# Substitutions in a minibinder against a bacterial pyrophosphokinase

The binder covered a mixed surface of its target, with exposed aromatic rings, a cluster of acidic side chains, and several arginines and histidines. That target was bacterial 2-amino-4-hydroxy-6-hydroxymethyldihydropteridine pyrophosphokinase, an enzyme of folate synthesis. All structures and binding changes described here came from computational predictions, with nothing measured.

Target sequence: MGRAYLSLGSNIDAGRWLAAGVAELRERFGRIDVSPVYRSAAVGFDGPDFLNLAVGLESDLGPEALNDWLHALEDRHGRVRGGDRYASRTLDVDIVLYDDLVLTGAGHLELPRGELRHAFVLKPMADIAPDLRHPVTGQTMAALWAAFPADKEPLSDEKLAL

Starting binder, 91 residues: SKEETLEHLREVLEELREIYNEGEISDPEAKEKLEEKLDEMEEALNEGDIKKTVKVMEDILAFAREKRAEYPGDDVFYKVVDRLKVGLFPP

Backbone model:
Amino acid sequence: MGRAYLSLGSNIDAGRWLAAGVAELRERFGRIDVSPVYRSAAVGFDGPDFLNLAVGLESDLGPEALNDWLHALEDRHGRVRGGDRYASRTLDVDIVLYDDLVLTGAGHLELPRGELRHAFVLKPMADIAPDLRHPVTGQTMAALWAAFPADKEPLSDEKLAL
Amino acid sequence: SKEETLEHLREVLEELREIYNEGEISDPEAKEKLEEKLDEMEEALNEGDIKKTVKVMEDILAFAREKRAEYPGDDVFYKVVDRLKVGLFPP
């Protein structure tokens, strides 16, 4: 068993696809920790807002097998009914951390995931795992968020029960 | 600003071209299509059209997700997907 933290995101019918992703994670892994949902605007152009959340879970899959399983999850939620192509951002699911592993990009998995430096990943992570330490810097998620210049990447709460 | 956004999107394009040039794509048709889409992205950037550029980026992302599923041994498609998931955020 390994402890995994995931980031989920969507900007197309996001409430629906996030709910579907969380439901599948619960069905596969049982009890999971789910963060509040956050909204961010697309900076620099008119576009749909993003919704993001974090999930913590115990995985019987190793990091590479979990990553493959999550990609299959994305692919199942990438199609619109009747369409021939994946919708590009219906559901993104990524491993942010897996135990204290540091993987530097060999193959198709990098841990800690680089997006952890952004508010839309860090804030949800700090909510569900404030005392969790970054495996490279040793700082807790709460400390990283407290030092984060949040005005650079504004977030607002989205009231969505998952 | 518009100028800062266009500069960022051009950096994203340069990174995508590095991924394309340095990686292996096993299907020649998929390789040609990815290059065509990168060319479309560059054309939209040269026009200064942010909305069109983002739409092409979404098309590239959808294509890469499809090819990642179809060719799981081709790391290029994983790297394209990963880069474009955060393509609108500064590095």
């Amino acid at each position: 068993m390994g402890r995994a933290y995931l980031s989920l995101g969507s900007n197309i019918d996001a409430g629906r696809w996030l709910a579907a992703g969380v439901a599948e994670l619960r069905e596969r892994f049982g009890r999971i920790d789910v963060s509040p949902v956050y909204r961010s605007a697309a900076v620099g152009f008119d576009g749909p807002d993003f919704l993001n959340l974090a999930v913590g879970l115990e995985s019987d899959l190793g990091p590479e097998a979990l990553n493959d399983w999550l990609h299959a999850l994305e692919d199942r939620h990438g199609r619109v009914r009747g369409g021939d192509r994946y919708a590009s951002r219906t559901l993104d699911v990524d491993i942010v951390l897996y135990d204290d592993l540091v993987l530097t990009g060999a193959g198709h998995l990098e841990l800690p995931r680089g997006e952890l430096r952004h508010a839309f990943v860090l804030k949800p992570m700090a909510d569900i795992a404030p005392d969790l330490r970054h495996p490279v810097t040793g700082q807790t998620m709460a400390a990283l968020w407290a030092a984060f210049p949040a005005d650079k990447e504004p977030l607002s709460d989205e009231k969505l029960a998952l | 600003s518009k100028e800062e956004t266009l500069e960022h999107l051009r950096e994203v394009l340069e990174e995508l071209r590095e991924i394309y040039n340095e990686g292996e794509i096993s299907d020649p048709e998929a390789k040609e299509k990815l290059e065509e889409k990168l060319d479309e992205m560059e054309e939209a950037l040269n026009e200064g059209d942010i909305k069109k550029t983002v739409k092409v980026m979404e098309d590239i992302l959808a294509f890469a997700r499809e090819k990642r599923a179809e060719y799981p041994g081709d790391d290029v498609f994983y790297k394209v997907v990963d880069r474009l998931k955060v393509g609108l955020f500064p590095p």

The binder's third and fourth helices made the starting contacts. Each variant was built on the best design so far and compared with it.

## E58L and K85Y

E58L with K85Y brought a large decline in predicted affinity. Binder Glu58 had only grazed target Ser88, whereas Lys85 had formed salt bridges with target Glu74 and Asp94. Tyrosine cannot supply that positive charge, a plausible cause, although the variant could not be placed confidently and neither substitution was tested alone.

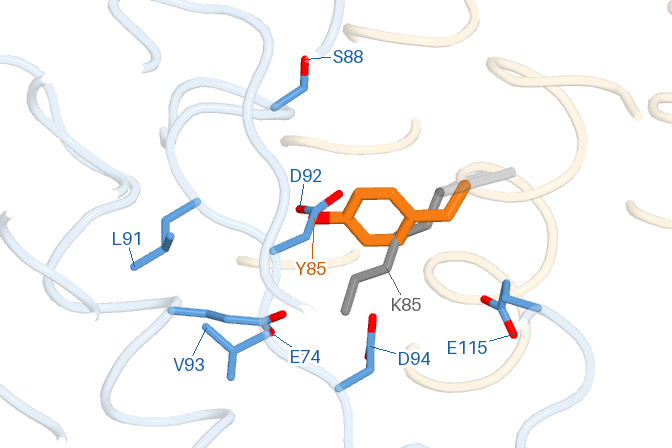
K85Y laid onto the earlier pose near target Glu74, Asp92 and Asp94, with the old side chain gray, the new one orange and target residues blue. Here and below, any dashes link polar atoms that lie close in one sampled model; the discussion ignores those that don't recur across predictions.

## L61A, A62M and A69V

With L61A, A62M and A69V applied, predicted binding was reduced. Binder Leu61 had rested against target Ser88 and Arg89, but alanine kept no steady contact. Met62 reached target Ser88 and Val69 met target Asp75, while binder Arg65 and Leu84 lost hydrogen bonds to those same Ser88 and Arg89 residues. The added bulk apparently did not compensate.

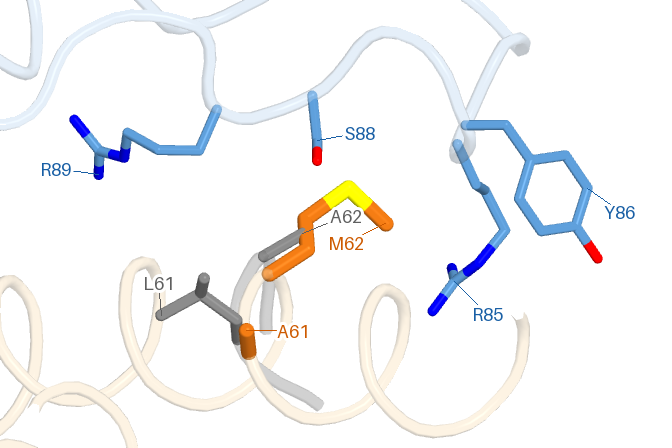
A62M and L61A beside target Arg85, Tyr86, Ser88 and Arg89.

## T5E and D59K

For T5E with D59K, the affinity prediction pointed down. Glu5, on the binder's first helix, gained a hydrogen bond to the backbone of target Gly44. Reversing the charge at binder position 59 exchanged a salt bridge with target Arg85 for packing against Tyr86. That exchange may have cost more than Glu5 added, and binder Leu61 and Leu84 also lost contacts.

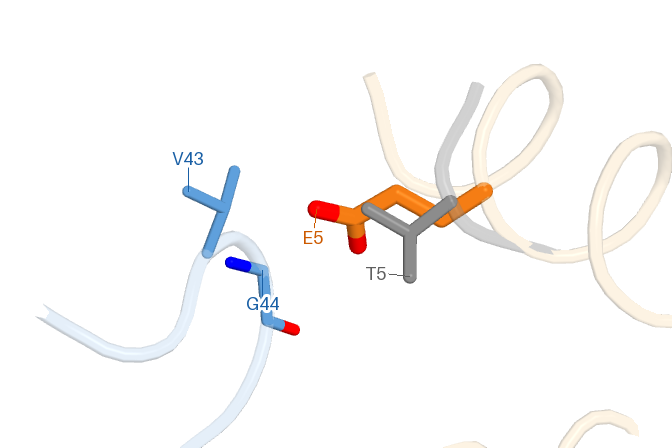
T5E beside target Val43 and Gly44.

## A62V, E66Q and A69S

Once A62V, E66Q and A69S were introduced, the modelled interaction weakened. Binder Val62 settled against target Arg85, Gln66 stayed clear of the target, and Ser69 only brushed target Asp75, as alanine had. The losses lay elsewhere, including the salt bridge from binder Arg68 to target Asp75, which suggested an indirect disturbance.

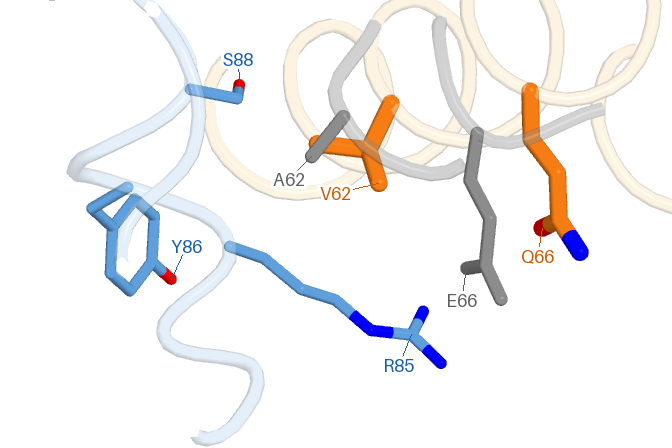
A62V and E66Q with target Arg85, Tyr86 and Ser88.

## L61Q and D75R

In terms of predicted binding, L61Q with D75R was a long step backward. Glutamine replaced the hydrophobic binder leucine lying against target Ser88 and Arg89. Arginine put a longer, oppositely charged side chain where binder Asp75 had met target His108. Either could have disrupted the fit, but the pose was too uncertain to say.

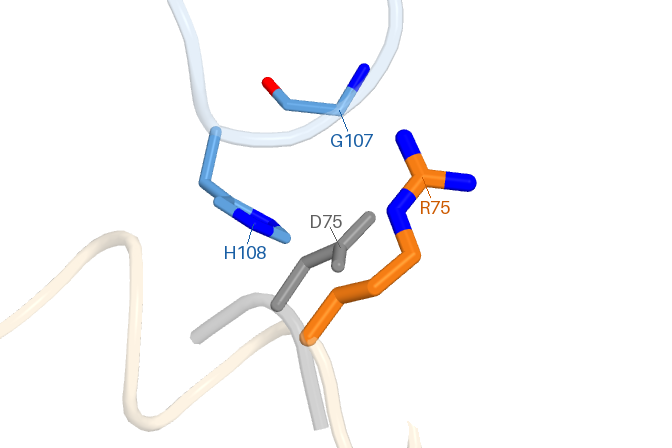
D75R beside target Gly107 and His108.

## L61A and P91S

L61A with P91S lowered the predicted affinity. Binder Ala61 still touched target Arg89 but no longer Ser88, and binder Leu84 lost its backbone hydrogen bond to Arg89. At the binder's C-terminus, serine gave up proline's faint contact with target Arg117. Both variants containing Ala61 had fared worse, hinting that this position needed more reach.

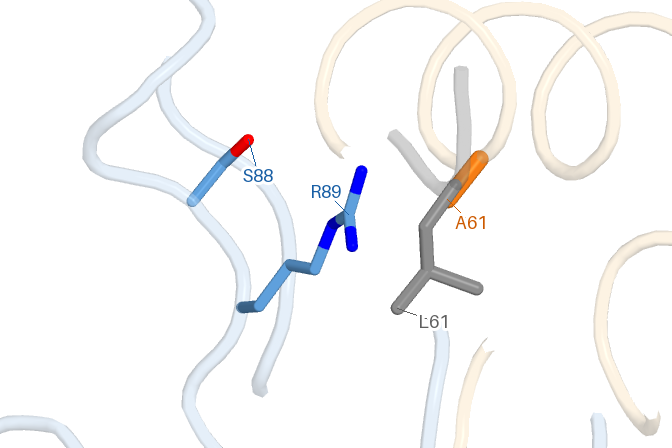
L61A beside target Ser88 and Arg89.

## E66D and Y78R

With E66D and Y78R applied, expected binding fell sharply, and no reliable pose emerged. Binder Glu66 had made no steady contact, while Tyr78 had lain against target His71 and His108. An aromatic ring offers histidines a broad packing surface, so its replacement by flexible, charged arginine seemed the likelier cause.

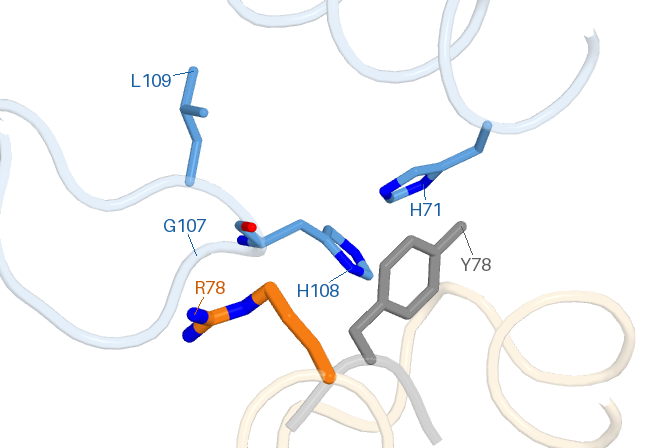
Y78R near target His71, Gly107, His108 and Leu109.

## L61Q, A69V and L84D

For L61Q, A69V and L84D, the affinity prediction dropped steeply. Binder position 61 again lost its leucine, and position 69 grew beside target Asp75. Binder Leu84 had bonded to target Arg89 through its backbone, which aspartate also has, but a charge there might have unsettled the fourth helix. With no trustworthy pose, this remained conjecture.

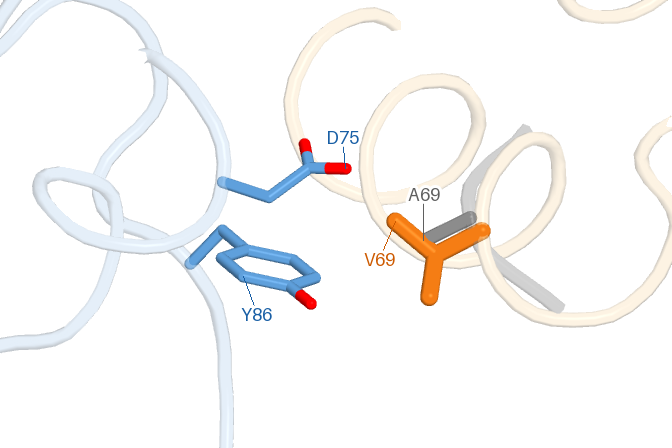
A69V laid onto the earlier pose near target Asp75 and Tyr86.

## I50R and P91D

Once I50R and P91D were introduced, the modelled interaction weakened and its geometry became uncertain. Binder Ile50 had made hydrophobic contact with target Phe45, a role for which arginine was probably less suited. Asp91 put a negative charge where proline had grazed target Arg117, but no pairing could be established.

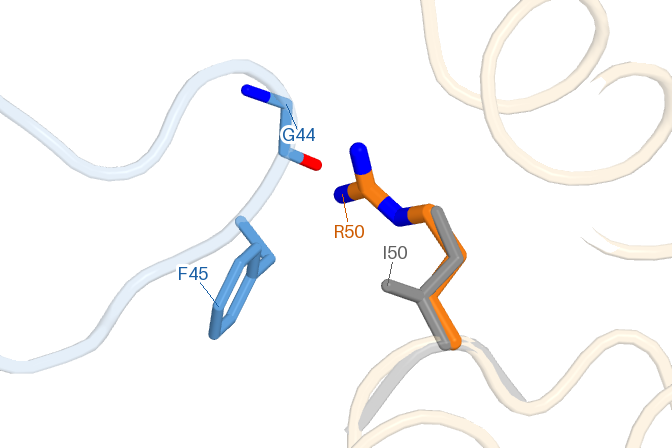
I50R laid onto the earlier pose beside target Gly44 and Phe45.

## Y78P and P91K

In predicted binding, Y78P with P91K was a step backward. Binder Pro78 kept contact with target His108 but lost His71, and proline can also distort a helix. Lys91 made a backbone hydrogen bond to target Arg117, while binder Lys85 and Phe89 gained contacts with target Arg89 and His118, respectively. These gains apparently did not offset the missing tyrosine.

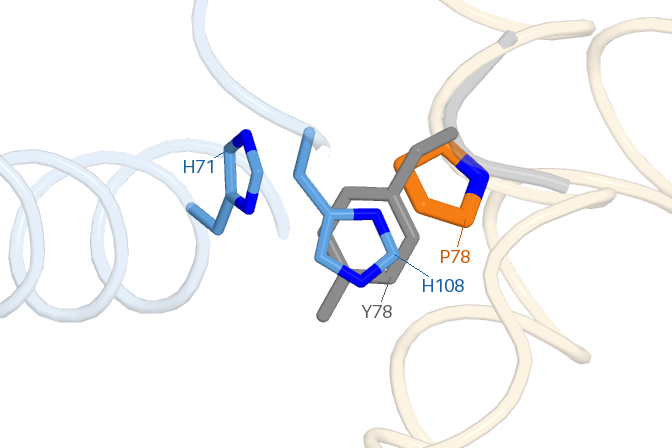
Y78P beside target His71 and His108.

## E58W, L61K and V80I

E58W, L61K and V80I together improved the predicted affinity. Binder Lys61 formed a salt bridge with target Asp92, offering length like leucine's plus a charge suited to the acidic cluster. Trp58 lightly touched target Asn11 and Phe50, and position 80 remained away from the target.

The pose also shifted, bringing binder Thr5, Leu9 and Met57 against target Phe45, so no single substitution could take the credit. Binder Arg65 lost its salt bridge to target Glu74, and Val86 left target Glu115. The backbone hydrogen bond of binder Leu84 vanished too, so it was evidently dispensable. All three substitutions were carried forward.

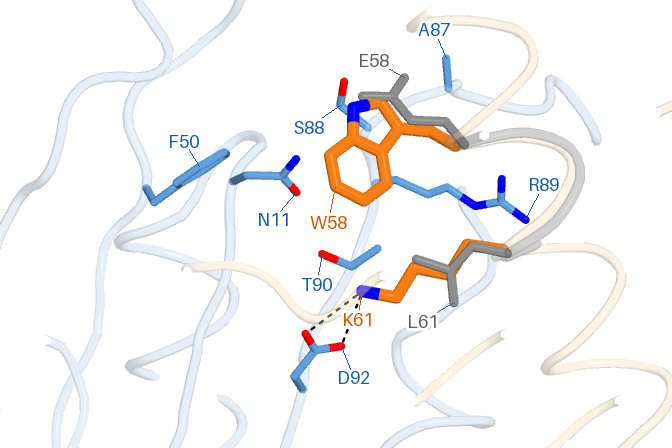
E58W and L61K among target Asn11, Phe50, Ser88, Arg89 and Asp92.

## I50L and F89Q

With I50L and F89Q applied, predicted binding was enhanced. In the shifted pose, binder Ile50 had only skimmed target Gly44 and Phe45, whereas leucine packed against Phe45. Binder Phe89 had lain against target Phe45 and Phe50. Glutamine instead contacted Phe50 and Phe120 and hydrogen-bonded to Asn52, suggesting that this aromatic site also rewarded a polar tip.

Binder Trp58 settled against target Asn11 and Val86 returned to target Glu115, while binder Met57 left Phe45. Both substitutions were kept.

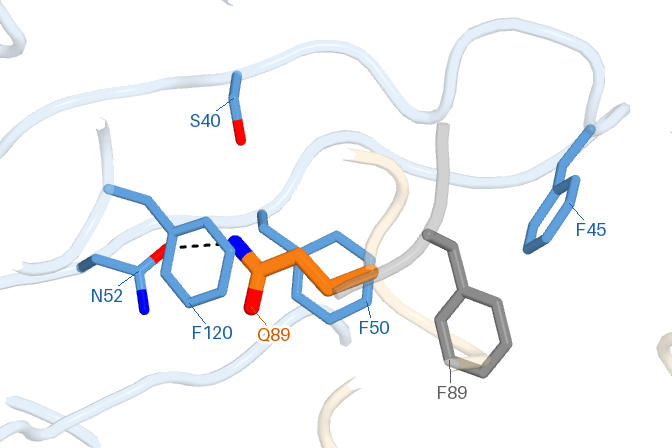
F89Q among target Ser40, Phe45, Phe50, Asn52 and Phe120.

## V86A and P90V

For V86A with P90V, the affinity prediction pointed up. Binder Ala86 stayed against target Glu115 and added a backbone hydrogen bond to it, perhaps because a smaller side chain allowed a closer approach. In the binder's terminal loop, Pro90 had touched target Ala42 and Phe45, while valine lay against His118 and Phe120.

Binder Leu88 gained a backbone-to-backbone hydrogen bond with target Val43, and binder Arg68 bonded to target His71. Losing the contacts of binder Thr5, Leu9 and Val54 with target Phe45 did not prevent the gain. Both substitutions were carried forward.

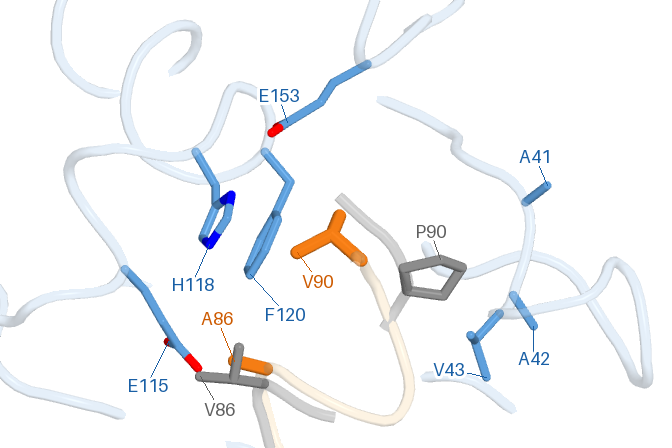
P90V and V86A near target Ala42, Glu115, His118 and Phe120.

## V54A and D59H

Once V54A and D59H were introduced, the modelled interaction weakened. Both binder positions had been marginal, and both gained packing: Ala54 against target Phe45 and His59 against target Tyr86. However, binder Trp58 left target Arg89, and Leu88 lost its backbone bond to target Val43. The new contacts may have displaced more useful ones.

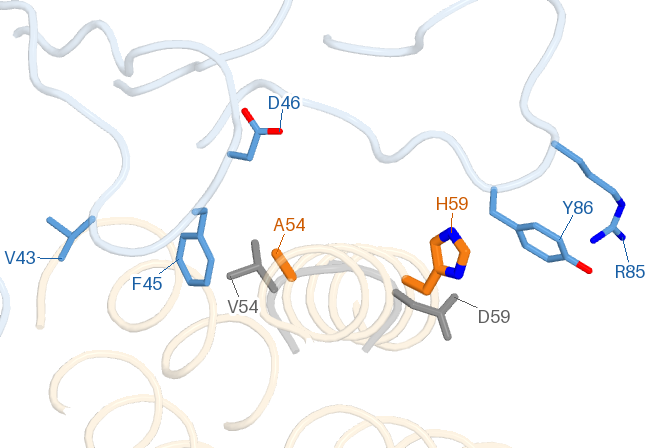
V54A and D59H with target Phe45, Asp46, Arg85 and Tyr86.

## K51R, L88Y and Q89H

In predicted binding, K51R, L88Y and Q89H together were a large step backward. Binder Arg51 turned a packing contact with target Asp46 into a salt bridge. Tyr88 reached target Asn11 and Phe50, but the backbone bond to Val43 disappeared. His89 kept contact with target Phe50 and Phe120 while losing glutamine's hydrogen bonds to Ser40 and Asn52.

Binder Asp75 also left target Gly107 and His108. The larger rings may have broken a precise polar fit, with effects across the interface.

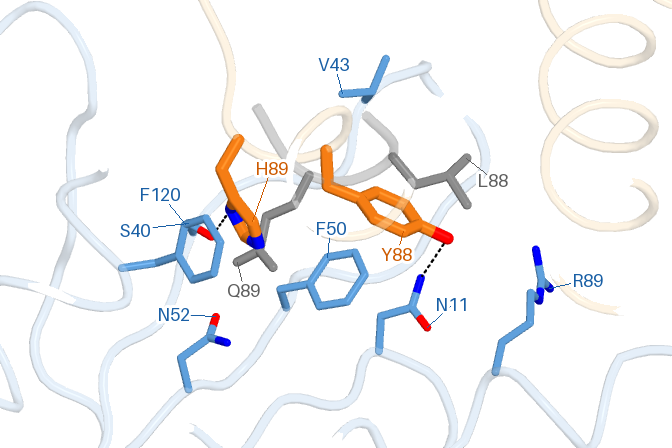
Q89H and L88Y among target Asn11, Ser40, Val43, Phe50, Asn52 and Phe120.

## K61Y and R65Y

K61Y with R65Y brought a large decline in predicted affinity. Binder Lys61 and Arg65 had both formed salt bridges with target Asp92, and had hydrogen-bonded to the backbones of target Ser88 and Leu91, respectively. Tyr61 merely leaned on target Arg89, and Tyr65 hardly reached target Glu74 and Asp75. Removing both charges beside the acidic cluster probably explained the drop, though binder Trp58 and Arg68 also lost contacts.

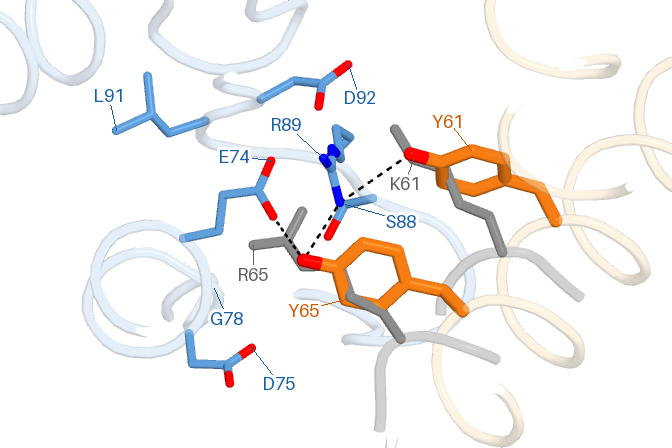
R65Y and K61Y near target Glu74, Asp75, Ser88, Arg89 and Asp92.

## The final design and the target's preferences

The best design overall carried I50L, E58W, L61K, V80I, V86A, F89Q and P90V. It was predicted to bind far better than the start, with a confidently modelled interface.

Final sequence: SKEETLEHLREVLEELREIYNEGEISDPEAKEKLEEKLDEMEEALNEGDLKKTVKVMWDIKAFAREKRAEYPGDDVFYKIVDRLKAGLQVP

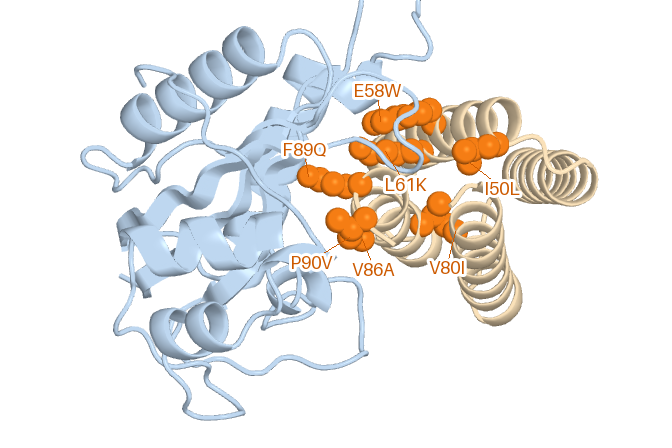
The final complex, with the target pale blue, the binder pale orange and side chains that differ from the start as orange spheres.

The predictions favored long, positive binder side chains facing the target's acidic cluster: Lys61 and Arg65 at Asp92, Arg68 at Glu74 and Asp75, and Lys85 at Glu74 and Asp94. Binder Asp82 complemented target Arg113, while binder Tyr78 lay against target His71 and His108, with binder Asp75 also bonding to His108.

Around the target's aromatic residues, they favored bulky Trp58 against Phe50, hydrophobic Val90 against His118 and Phe120, and Gln89 with its amide reaching Ser40 and Asn52. Small Ala86 and the backbone of Leu88 added hydrogen bonds to target Glu115 and Val43.

Substitutions were always tested in groups, so individual preferences remained inferences. The predictions argued against tyrosine at binder positions 61, 65 or 85, alanine or glutamine at 61, replacing Tyr78 or Asp59, and rings at 88 and 89 together. New contacts tended to disappoint when they came at the expense of salt bridges and hydrogen bonds in the core of the interface.